Researcher: The target is a stress-response A/B barrel domain-containing protein from Verrucomicrobiota, and the binder is a nanobody.

Target sequence: MVCQVSLFTLKPDVTPERLEEMMWTTRTTLLRIREILHLNVGKRIRAEDPWHWFVSLEVESLDKLAIAQDDPHYFKYVRDVIESSVDQSQVLTFEMEPRKDVKYS

Starting nanobody: QLQLVESGGGLVQAGGSMRLSCAASGSIILFAMGWHRQAPGKQRELVAAILSGNTRYDDSVKGRFTISRDNTKNTVYLQMNSLKVEDTAVYYCARFVELYSGEADYWGQGTQVTVSS

Folding the sequences together gives this model.
């Protein structure tokens, strides 16, 4: 299980309303990608924190991450959200521990 | 799709410097980008990679080569200093899945770098 976490800063002209639109567009665009198993999007709580918002995605493997990043929806997301509104990024990739099954009675 | 086009290769004397460029057809800000090289009779090997502000270098080029990117121009650079005859190879620009993976899924056509003694 692989998780990619992307931390972002915003270009100076991005309003709070635009950021909410970006976060919604990120979810609705990236969730169309079959290989993306889980997706989280969030924004900073404290105005002084250096990173303004983040996206995390989970895929089964690095091979699946490559397939996800080649999806037309991924390129649309990059063009419509990232290119237009993101200033700086920090992108990190992690191996996740296997999820444990929760048994229901 | 992503297209990658290398430029800047050629002939240089040992001890000299050269800068390679890789122009991408779209944004590279979310992608790990880098350079491989292939000398005659050898396997293609990683030279350098960059993801955001993080870089990785093969030990043979550390301290001599510097990878950088200009996200506004969608371009990746490789500054090669203190060149050695052993640096002679075809250099390929590539997109990687992540910084430490050796696997690339998009390749440029390659540019020849020849270092003469």
């Amino acid at each position: 299980m692989v998780c990619q976490v992307s931390l972002f800063t915003l270009k100076p002209d991005v309003t709070p309303e635009r950021l909410e639109e970006m976060m919604w567009t990120t979810r609705t665009t990236l969730l169309r990608i079959r290989e993306i198993l889980h997706l989280n999007v969030g924004k900073r709580i404290r105005a002084e924190d250096p990173w303004h918002w983040f996206v995390s995605l989970e895929v089964e493997s690095l091979d699946k991450l490559a397939i996800a990043q080649d999806d037309p929806h991924y390129f649309k997301y990059v063009r419509d959200v990232i290119e237009s509104s993101v200033d700086q990024s920090q992108v990190l990739t992690f191996e996740m521990e296997p999820r444990k099954d929760v048994k229901y009675s | 799709q992503l297209q990658l086009v290398e430029s800047g290769g050629g002939l240089v004397q040992a001890g000299g410097s050269m800068r390679l460029s890789c122009a991408a057809s779209g944004s590279i800000i979310l992608f790990a980008m880098g350079w491989h090289r292939q000398a005659p009779g050898k396997q293609r090997e990683l030279v350098a990679a960059i993801l955001s502000g993080n870089t990785r270098y093969d030990d043979s080029v550390k301290g001599r080569f510097t990878i950088s990117r200009d996200n506004t121009k969608n371009t990746v650079y490789l500054q090669m200093n203190s060149l050695k005859v052993e640096d002679t190879a075809v250099y390929y620009c590539a997109r990687f899945v992540e910084l430490y993976s050796g696997e690339a899924d998009y390749w440029g056509q390659g540019t020849q770098v020849t270092v003469s003694s």

Where do they meet?

Modeller: The site spans target helices, including Leu62, Leu65, Ala66, Gln69, Asp70, Tyr74 and Phe75, and strands carrying Phe8 and Ser89 through Thr93. The nanobody's CDR2 loop lies against the strands, while CDR1 and CDR3 mainly meet the helices. Numbering is sequential along each chain, without an antibody scheme. All structures and outcomes here are computed by a structural model, so they are plausible but unconfirmed by measurement.

Researcher: Each round is compared with the working design, the best so far. What comes of Glu103 to Leu with Asp105 to Ser, in CDR3?

Modeller: The pair is computed to be strongly favorable, and both mutations enter the working design. Glu103 has no stable contact, whereas leucine grazes target Leu62 and Asp63. Position 105 gives up a faint contact with target Ala66. Elsewhere, binder Ser27 gains a hydrogen bond to target Glu83, the backbone of binder Val97 gains one to target Gln69, and binder Ile29 meets target Ile82, though binder Leu30 leaves target Tyr74. Removing negative charge near an acidic helix may help, but neither mutation can be credited alone.

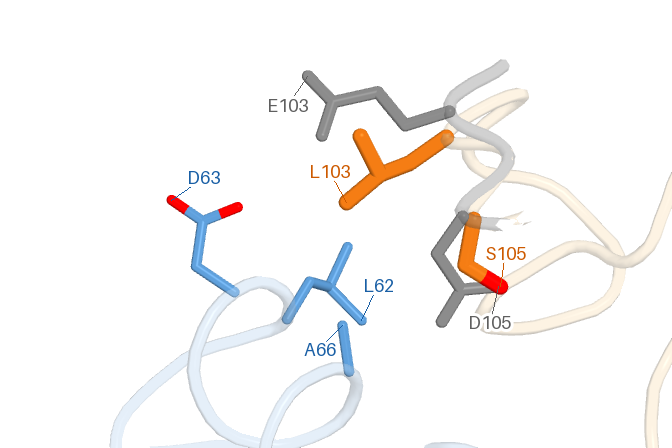
Glu103 to Leu and Asp105 to Ser, with old side chains in gray, new ones in orange, and target Leu62, Asp63 and Ala66 in blue. Each close-up shows one of several predicted models, with close polar atoms joined by dashes; some don't hold up in repeat predictions, and the text doesn't count them.

Researcher: What about Gly53 to Ser in CDR2, with Ser101 to Leu in CDR3?

Modeller: That round is computed to be unfavorable. Gly53 skims target Ser89 and Gln90, and serine skims only Ser89. At 101, leucine stays as marginal to target Leu62 as serine is. Binder Ile29 adds contacts with target Val78 and Glu83, but binder Glu98 loses Leu62. The larger side chains seem to add bulk without improving the fit, and neither is kept.

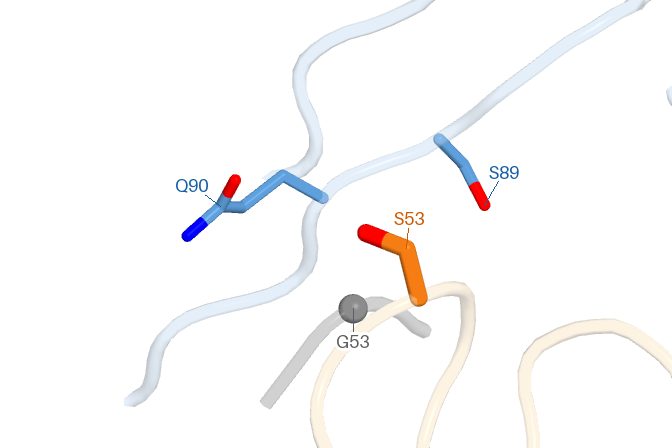
Gly53 to Ser, beside target Ser89 and Gln90.

Researcher: And Ser101 to Phe alone?

Modeller: It is computed to be unfavorable, so serine stays. The ring rests against target Leu62, which serine hardly reaches, so the contacts don't explain the result. Perhaps this part of the loop prefers a small polar residue to a large hydrophobic one.

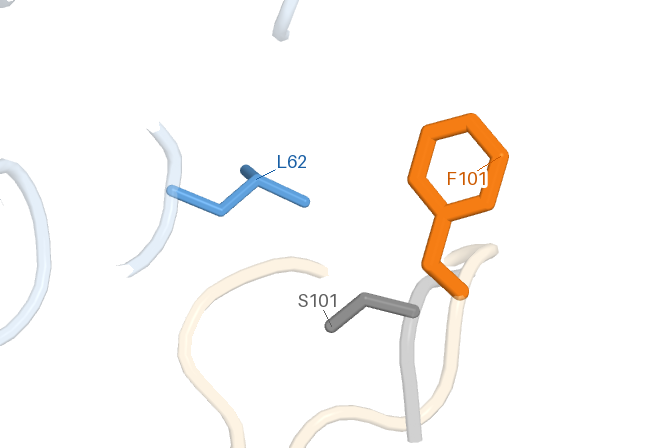
Ser101 to Phe, with target Leu62.

Researcher: How does Phe31 to Met, in CDR1, fare?

Modeller: Methionine is computed to be unfavorable. Phenylalanine lies against target Gln69, Tyr74 and Phe75, and methionine retains only Phe75. Binder Leu2 reaches Phe75 and binder Arg95 hydrogen-bonds to Gln69, but binder Leu30 loses target Tyr77, and binder Val97 loses target Leu65 and Ala66. A flat, rigid ring probably fills this aromatic patch better than a flexible chain.

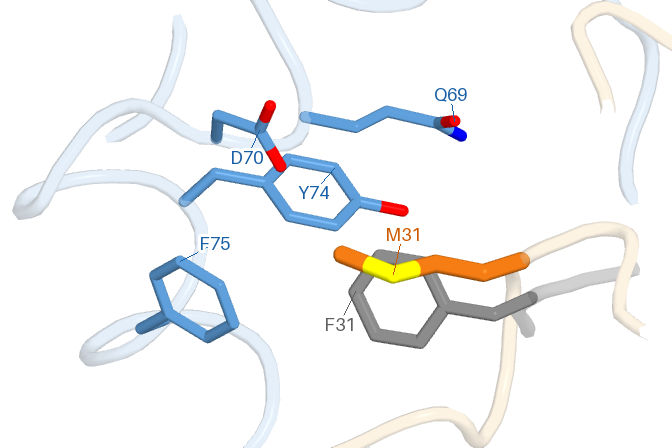
Phe31 to Met, among target Gln69, Asp70, Tyr74 and Phe75.

Researcher: What does Leu51 to Lys do in CDR2?

Modeller: This mutation is computed to be strongly unfavorable. Lysine keeps leucine's contact with target Val91 and adds hydrogen bonds to that residue's backbone and to target Thr93. However, binder Val97 loses its backbone bond to target Gln69. The new bonds may not repay that loss and the cost of drawing a charge partly out of water.

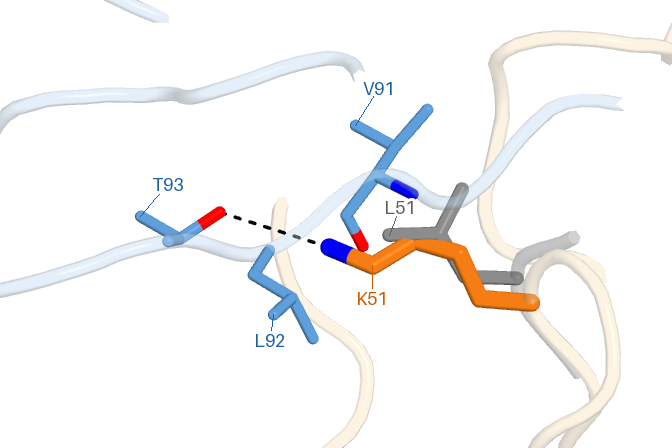
Leu51 to Lys, alongside target Val91, Leu92 and Thr93.

Researcher: Suppose Phe31 to Leu comes with Leu51 to Met?

Modeller: Together they are computed to be unfavorable. Methionine preserves the contact with target Val91, but Leu31 holds only target Gln69, giving up Tyr74 and Phe75. Among other shifts, binder Arg95 trades its salt bridge with target Asp70 for contacts with Ala66 and Gln69, and binder Leu30 again loses target Tyr77. The missing ring is a plausible cause, though this round doesn't isolate it.

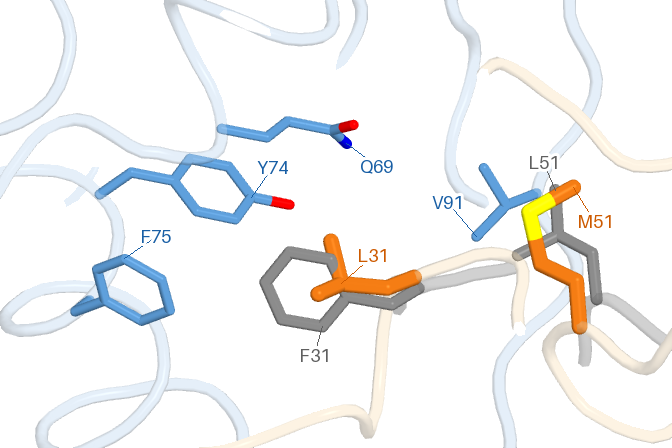
Phe31 to Leu and Leu51 to Met, with target Gln69, Tyr74, Phe75 and Val91.

Researcher: And Leu30 to Met in CDR1, with Ser52 to Val in CDR2?

Modeller: The combination is computed to be unfavorable. Leu30 nestles against target Phe8, Tyr77 and Ile82, and methionine exchanges Tyr77 for Val78 and Val91. Valine still touches target Ser89 but lacks the hydroxyl for Ser52's hydrogen bond to it. Other losses include binder Asn54's bond to target Gln90. Weaker polar pairing along the strand may outweigh the new hydrophobic contacts, but either mutation could be responsible.

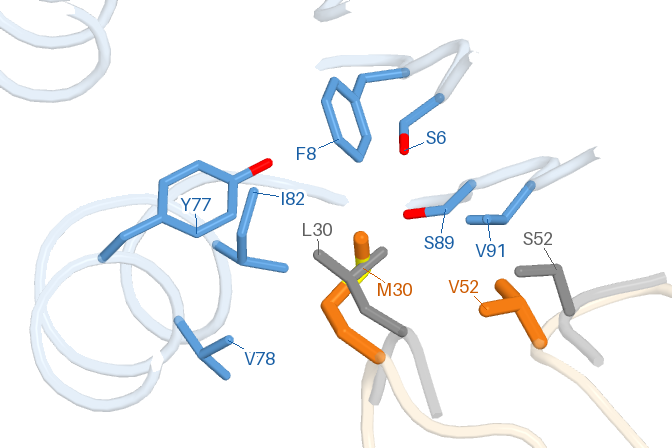
Leu30 to Met and Ser52 to Val, near target Phe8, Tyr77, Val78, Ile82, Ser89 and Val91.

Researcher: What happens with Tyr106 to Arg, at the end of CDR3?

Modeller: It is computed to be about neutral, and the working design keeps tyrosine. Tyrosine leans on target Asp70 and hydrogen-bonds to it, while arginine forms a salt bridge instead. Binder Ile29 gains target Glu83 as binder Glu98 loses target Leu62. The two ways of engaging the aspartate appear comparable.

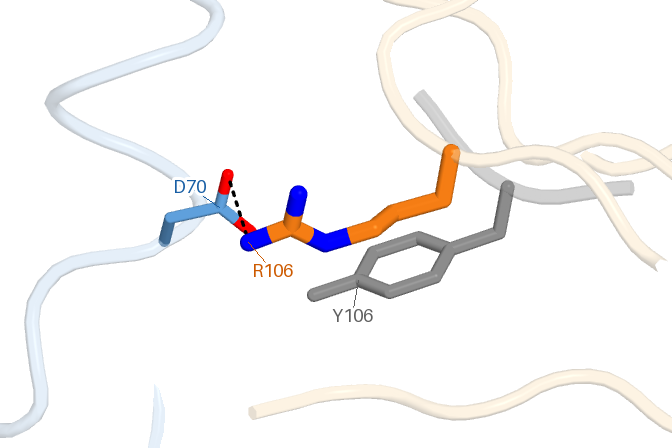
Tyr106 to Arg, beside target Asp70.

Researcher: How about Asn54 to Gly in CDR2, with Val97 to Ile in CDR3?

Modeller: That pair is computed to be strongly unfavorable. Beforehand, Asn54 hydrogen-bonds to target Gln90, and Val97 sits against target Leu65 and Ala66 with its backbone bonded to Gln69. The mutant cannot be placed reliably on the target, so there are no new contacts to interpret.

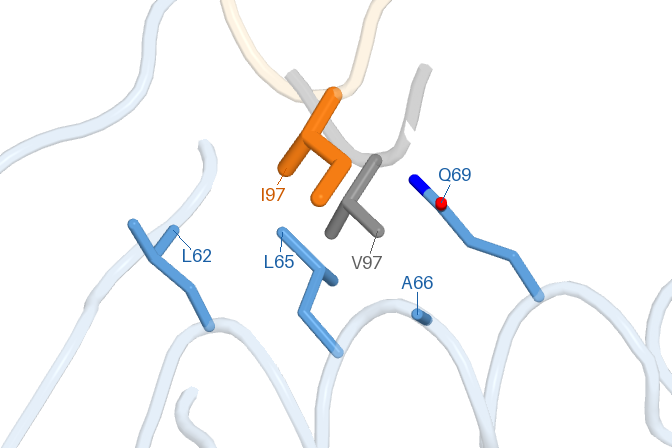
Val97 to Ile, with target Leu62, Leu65, Ala66 and Gln69.

Researcher: And Val97 to Ile by itself?

Modeller: Alone it is computed to be unfavorable, though less so than the pair. Isoleucine keeps target Leu65 and Ala66 but loses the backbone bond to Gln69, and binder Glu98 leaves target Leu62. Its extra carbon may nudge the loop out of position. The comparison suggests that removing Asn54 adds to the harm in the pair.

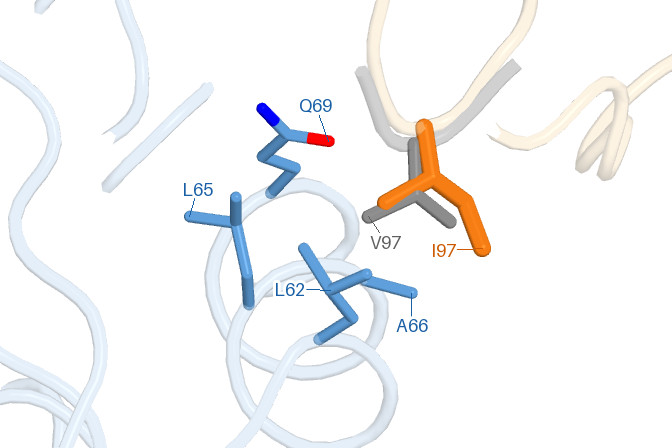
Val97 to Ile, near target Leu62, Leu65, Ala66 and Gln69.

Researcher: What about Phe31 to Leu together with Ser101 to Phe?

Modeller: This round is computed to be unfavorable. Phe101 makes fuller contact with target Leu62 than serine does, but Leu31 again keeps target Gln69 without Tyr74 or Phe75. Binder Leu2 and Arg95 gain contacts, while binder Leu30 loses target Tyr77 and binder Val97 loses target Leu65 and its bond to Gln69. Every replacement of Phe31 coincides with Leu30 leaving Tyr77, so the ring may also position its neighbor.

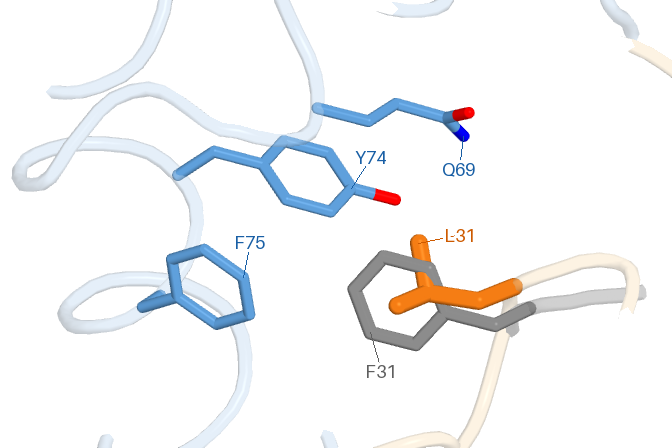
Phe31 to Leu, with target Gln69, Tyr74 and Phe75.

Researcher: How does Val97 to Leu compare with the working design?

Modeller: Leucine there is computed to be strongly unfavorable. It touches target Leu62 but gives up valine's contacts with Leu65 and Ala66 and the backbone bond to Gln69. Binder Tyr106 also loses its hydrogen bond to target Asp70. Leucine is longer and branches farther from the backbone, which probably keeps it from seating close to the helix.

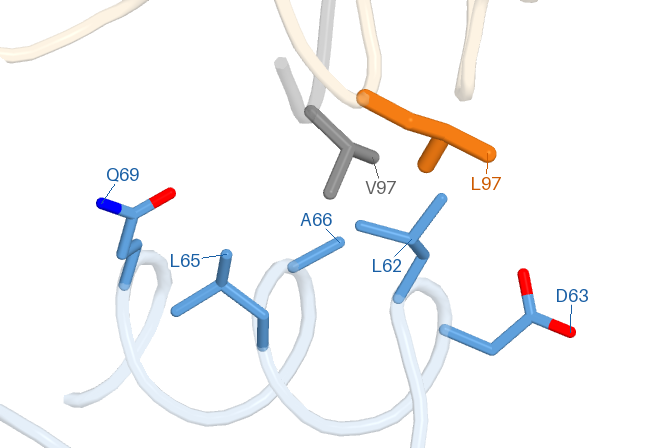
Val97 to Leu, among target Leu62, Asp63, Leu65, Ala66 and Gln69.

Researcher: And Phe96 to Leu, next door in CDR3?

Modeller: That is computed to be favorable, and it joins the working design. Either residue only brushes target Gln69. Binder Ile29 gains target Glu83 and binder Glu98 loses target Leu62, but the same shifts accompany the neutral Tyr106 to Arg, so the contacts leave the gain unexplained.

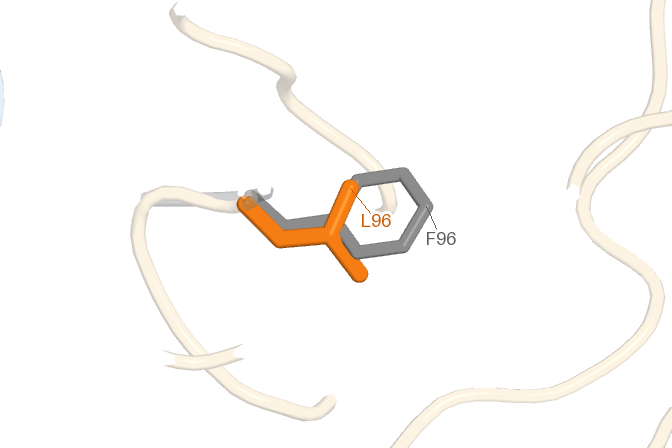
Phe96 to Leu, with no target residue close enough to be drawn.

Researcher: With Leu96 in place, what do Asn54 to Gly and Val97 to Ile do?

Modeller: Once more they are computed to be strongly unfavorable. In the working design, Asn54 bonds to target Gln90, and Val97 meets target Leu62, Leu65 and Ala66 while bonding to Gln69. The mutant's position is too uncertain to say what replaces those contacts.

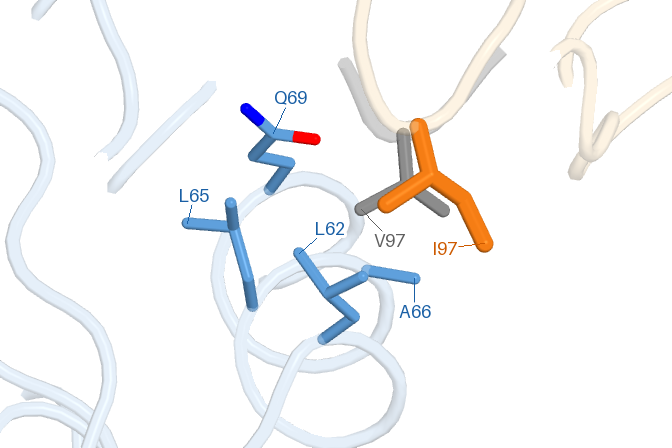
Val97 to Ile, beside target Leu62, Leu65, Ala66 and Gln69.

Researcher: And Val97 to Ile alone on this background?

Modeller: Here it is computed to be strongly unfavorable. Isoleucine retains target Leu62, Leu65 and Ala66 but again lacks the backbone bond to Gln69. Binder Leu103 loses target Leu62 and binder Ile29 loses target Glu83, although binder Ser27 and Ser52 gain contacts with target Glu83 and Val91, respectively. Touching the same hydrophobic residues apparently cannot substitute for valine's close fit.

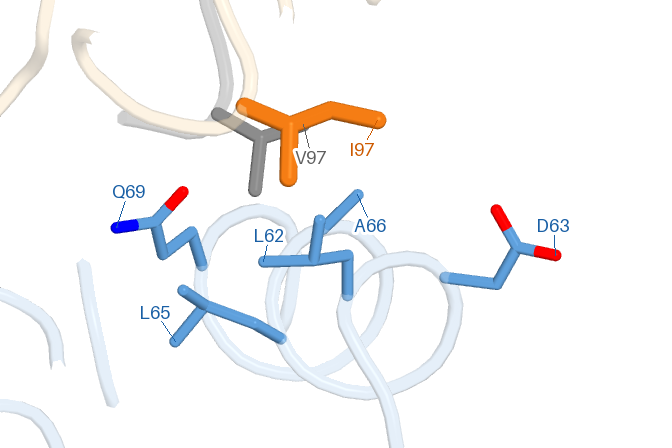
Val97 to Ile, with target Leu62, Asp63, Leu65, Ala66 and Gln69.

Researcher: What comes of Leu51 to Gln, in CDR2?

Modeller: Glutamine is computed to be favorable and is carried forward. Like leucine, it rests on target Val91, and neighboring binder Ser52 gains contact with target Gln90. Given lysine's result, this spot may suit a polar side chain provided it is uncharged.

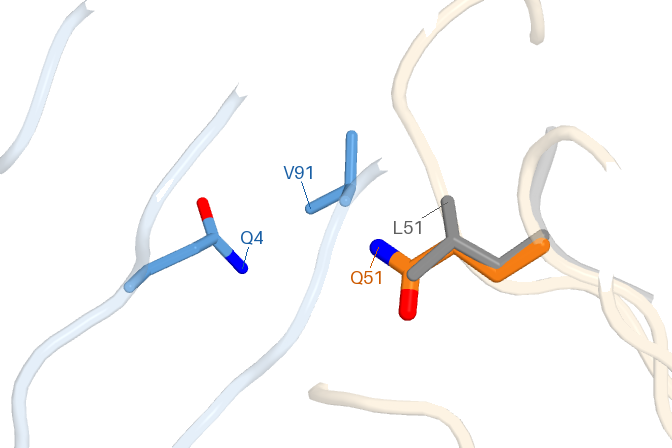
Leu51 to Gln, near target Gln4 and Val91.

Researcher: Which design is best overall?

Modeller: The one carrying Leu51 to Gln, Phe96 to Leu, Glu103 to Leu and Asp105 to Ser. Relative to the start it is computed to be strongly favorable, and its interface is predicted with confidence.

Final nanobody: QLQLVESGGGLVQAGGSMRLSCAASGSIILFAMGWHRQAPGKQRELVAAIQSGNTRYDDSVKGRFTISRDNTKNTVYLQMNSLKVEDTAVYYCARLVELYSGLASYWGQGTQVTVSS

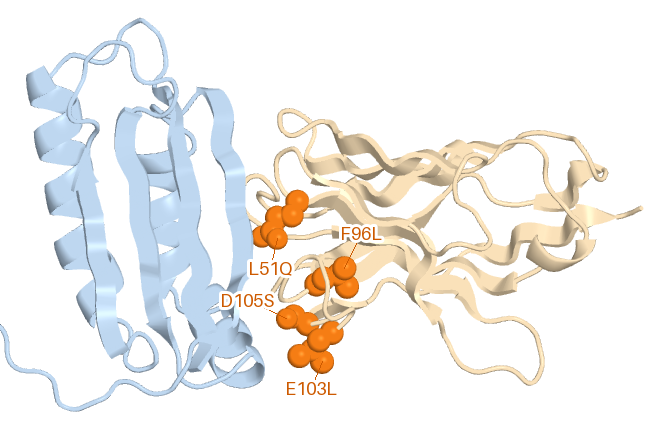
The whole final complex, with the target in pale blue, the binder in pale orange, and side chains that differ from the start as orange spheres.

Researcher: So what does this target want from a binder?

Modeller: On the helices, the predictions favor a compact valine at binder position 97, fitted against target Leu62, Leu65 and Ala66 with its backbone bonded to Gln69. They favor an aromatic ring at binder 31, against target Tyr74 and Phe75. Target Asp70 is served by binder Arg95 and by either tyrosine or arginine at 106.

Along the strand, they favor neutral glutamine at binder 51 and keeping the hydrogen bonds from binder Ser52 and Asn54 to target Ser89 and Gln90. The evidence for those bonds comes from paired mutations, as it does for keeping binder Leu30 against target Phe8, Tyr77 and Ile82. In CDR3, they also prefer leucine at 96, and leucine and serine together over acids at 103 and 105.

They disfavor lysine at binder 51, large hydrophobic residues at 101, losing the ring at 31, and enlarging 97 by even one carbon.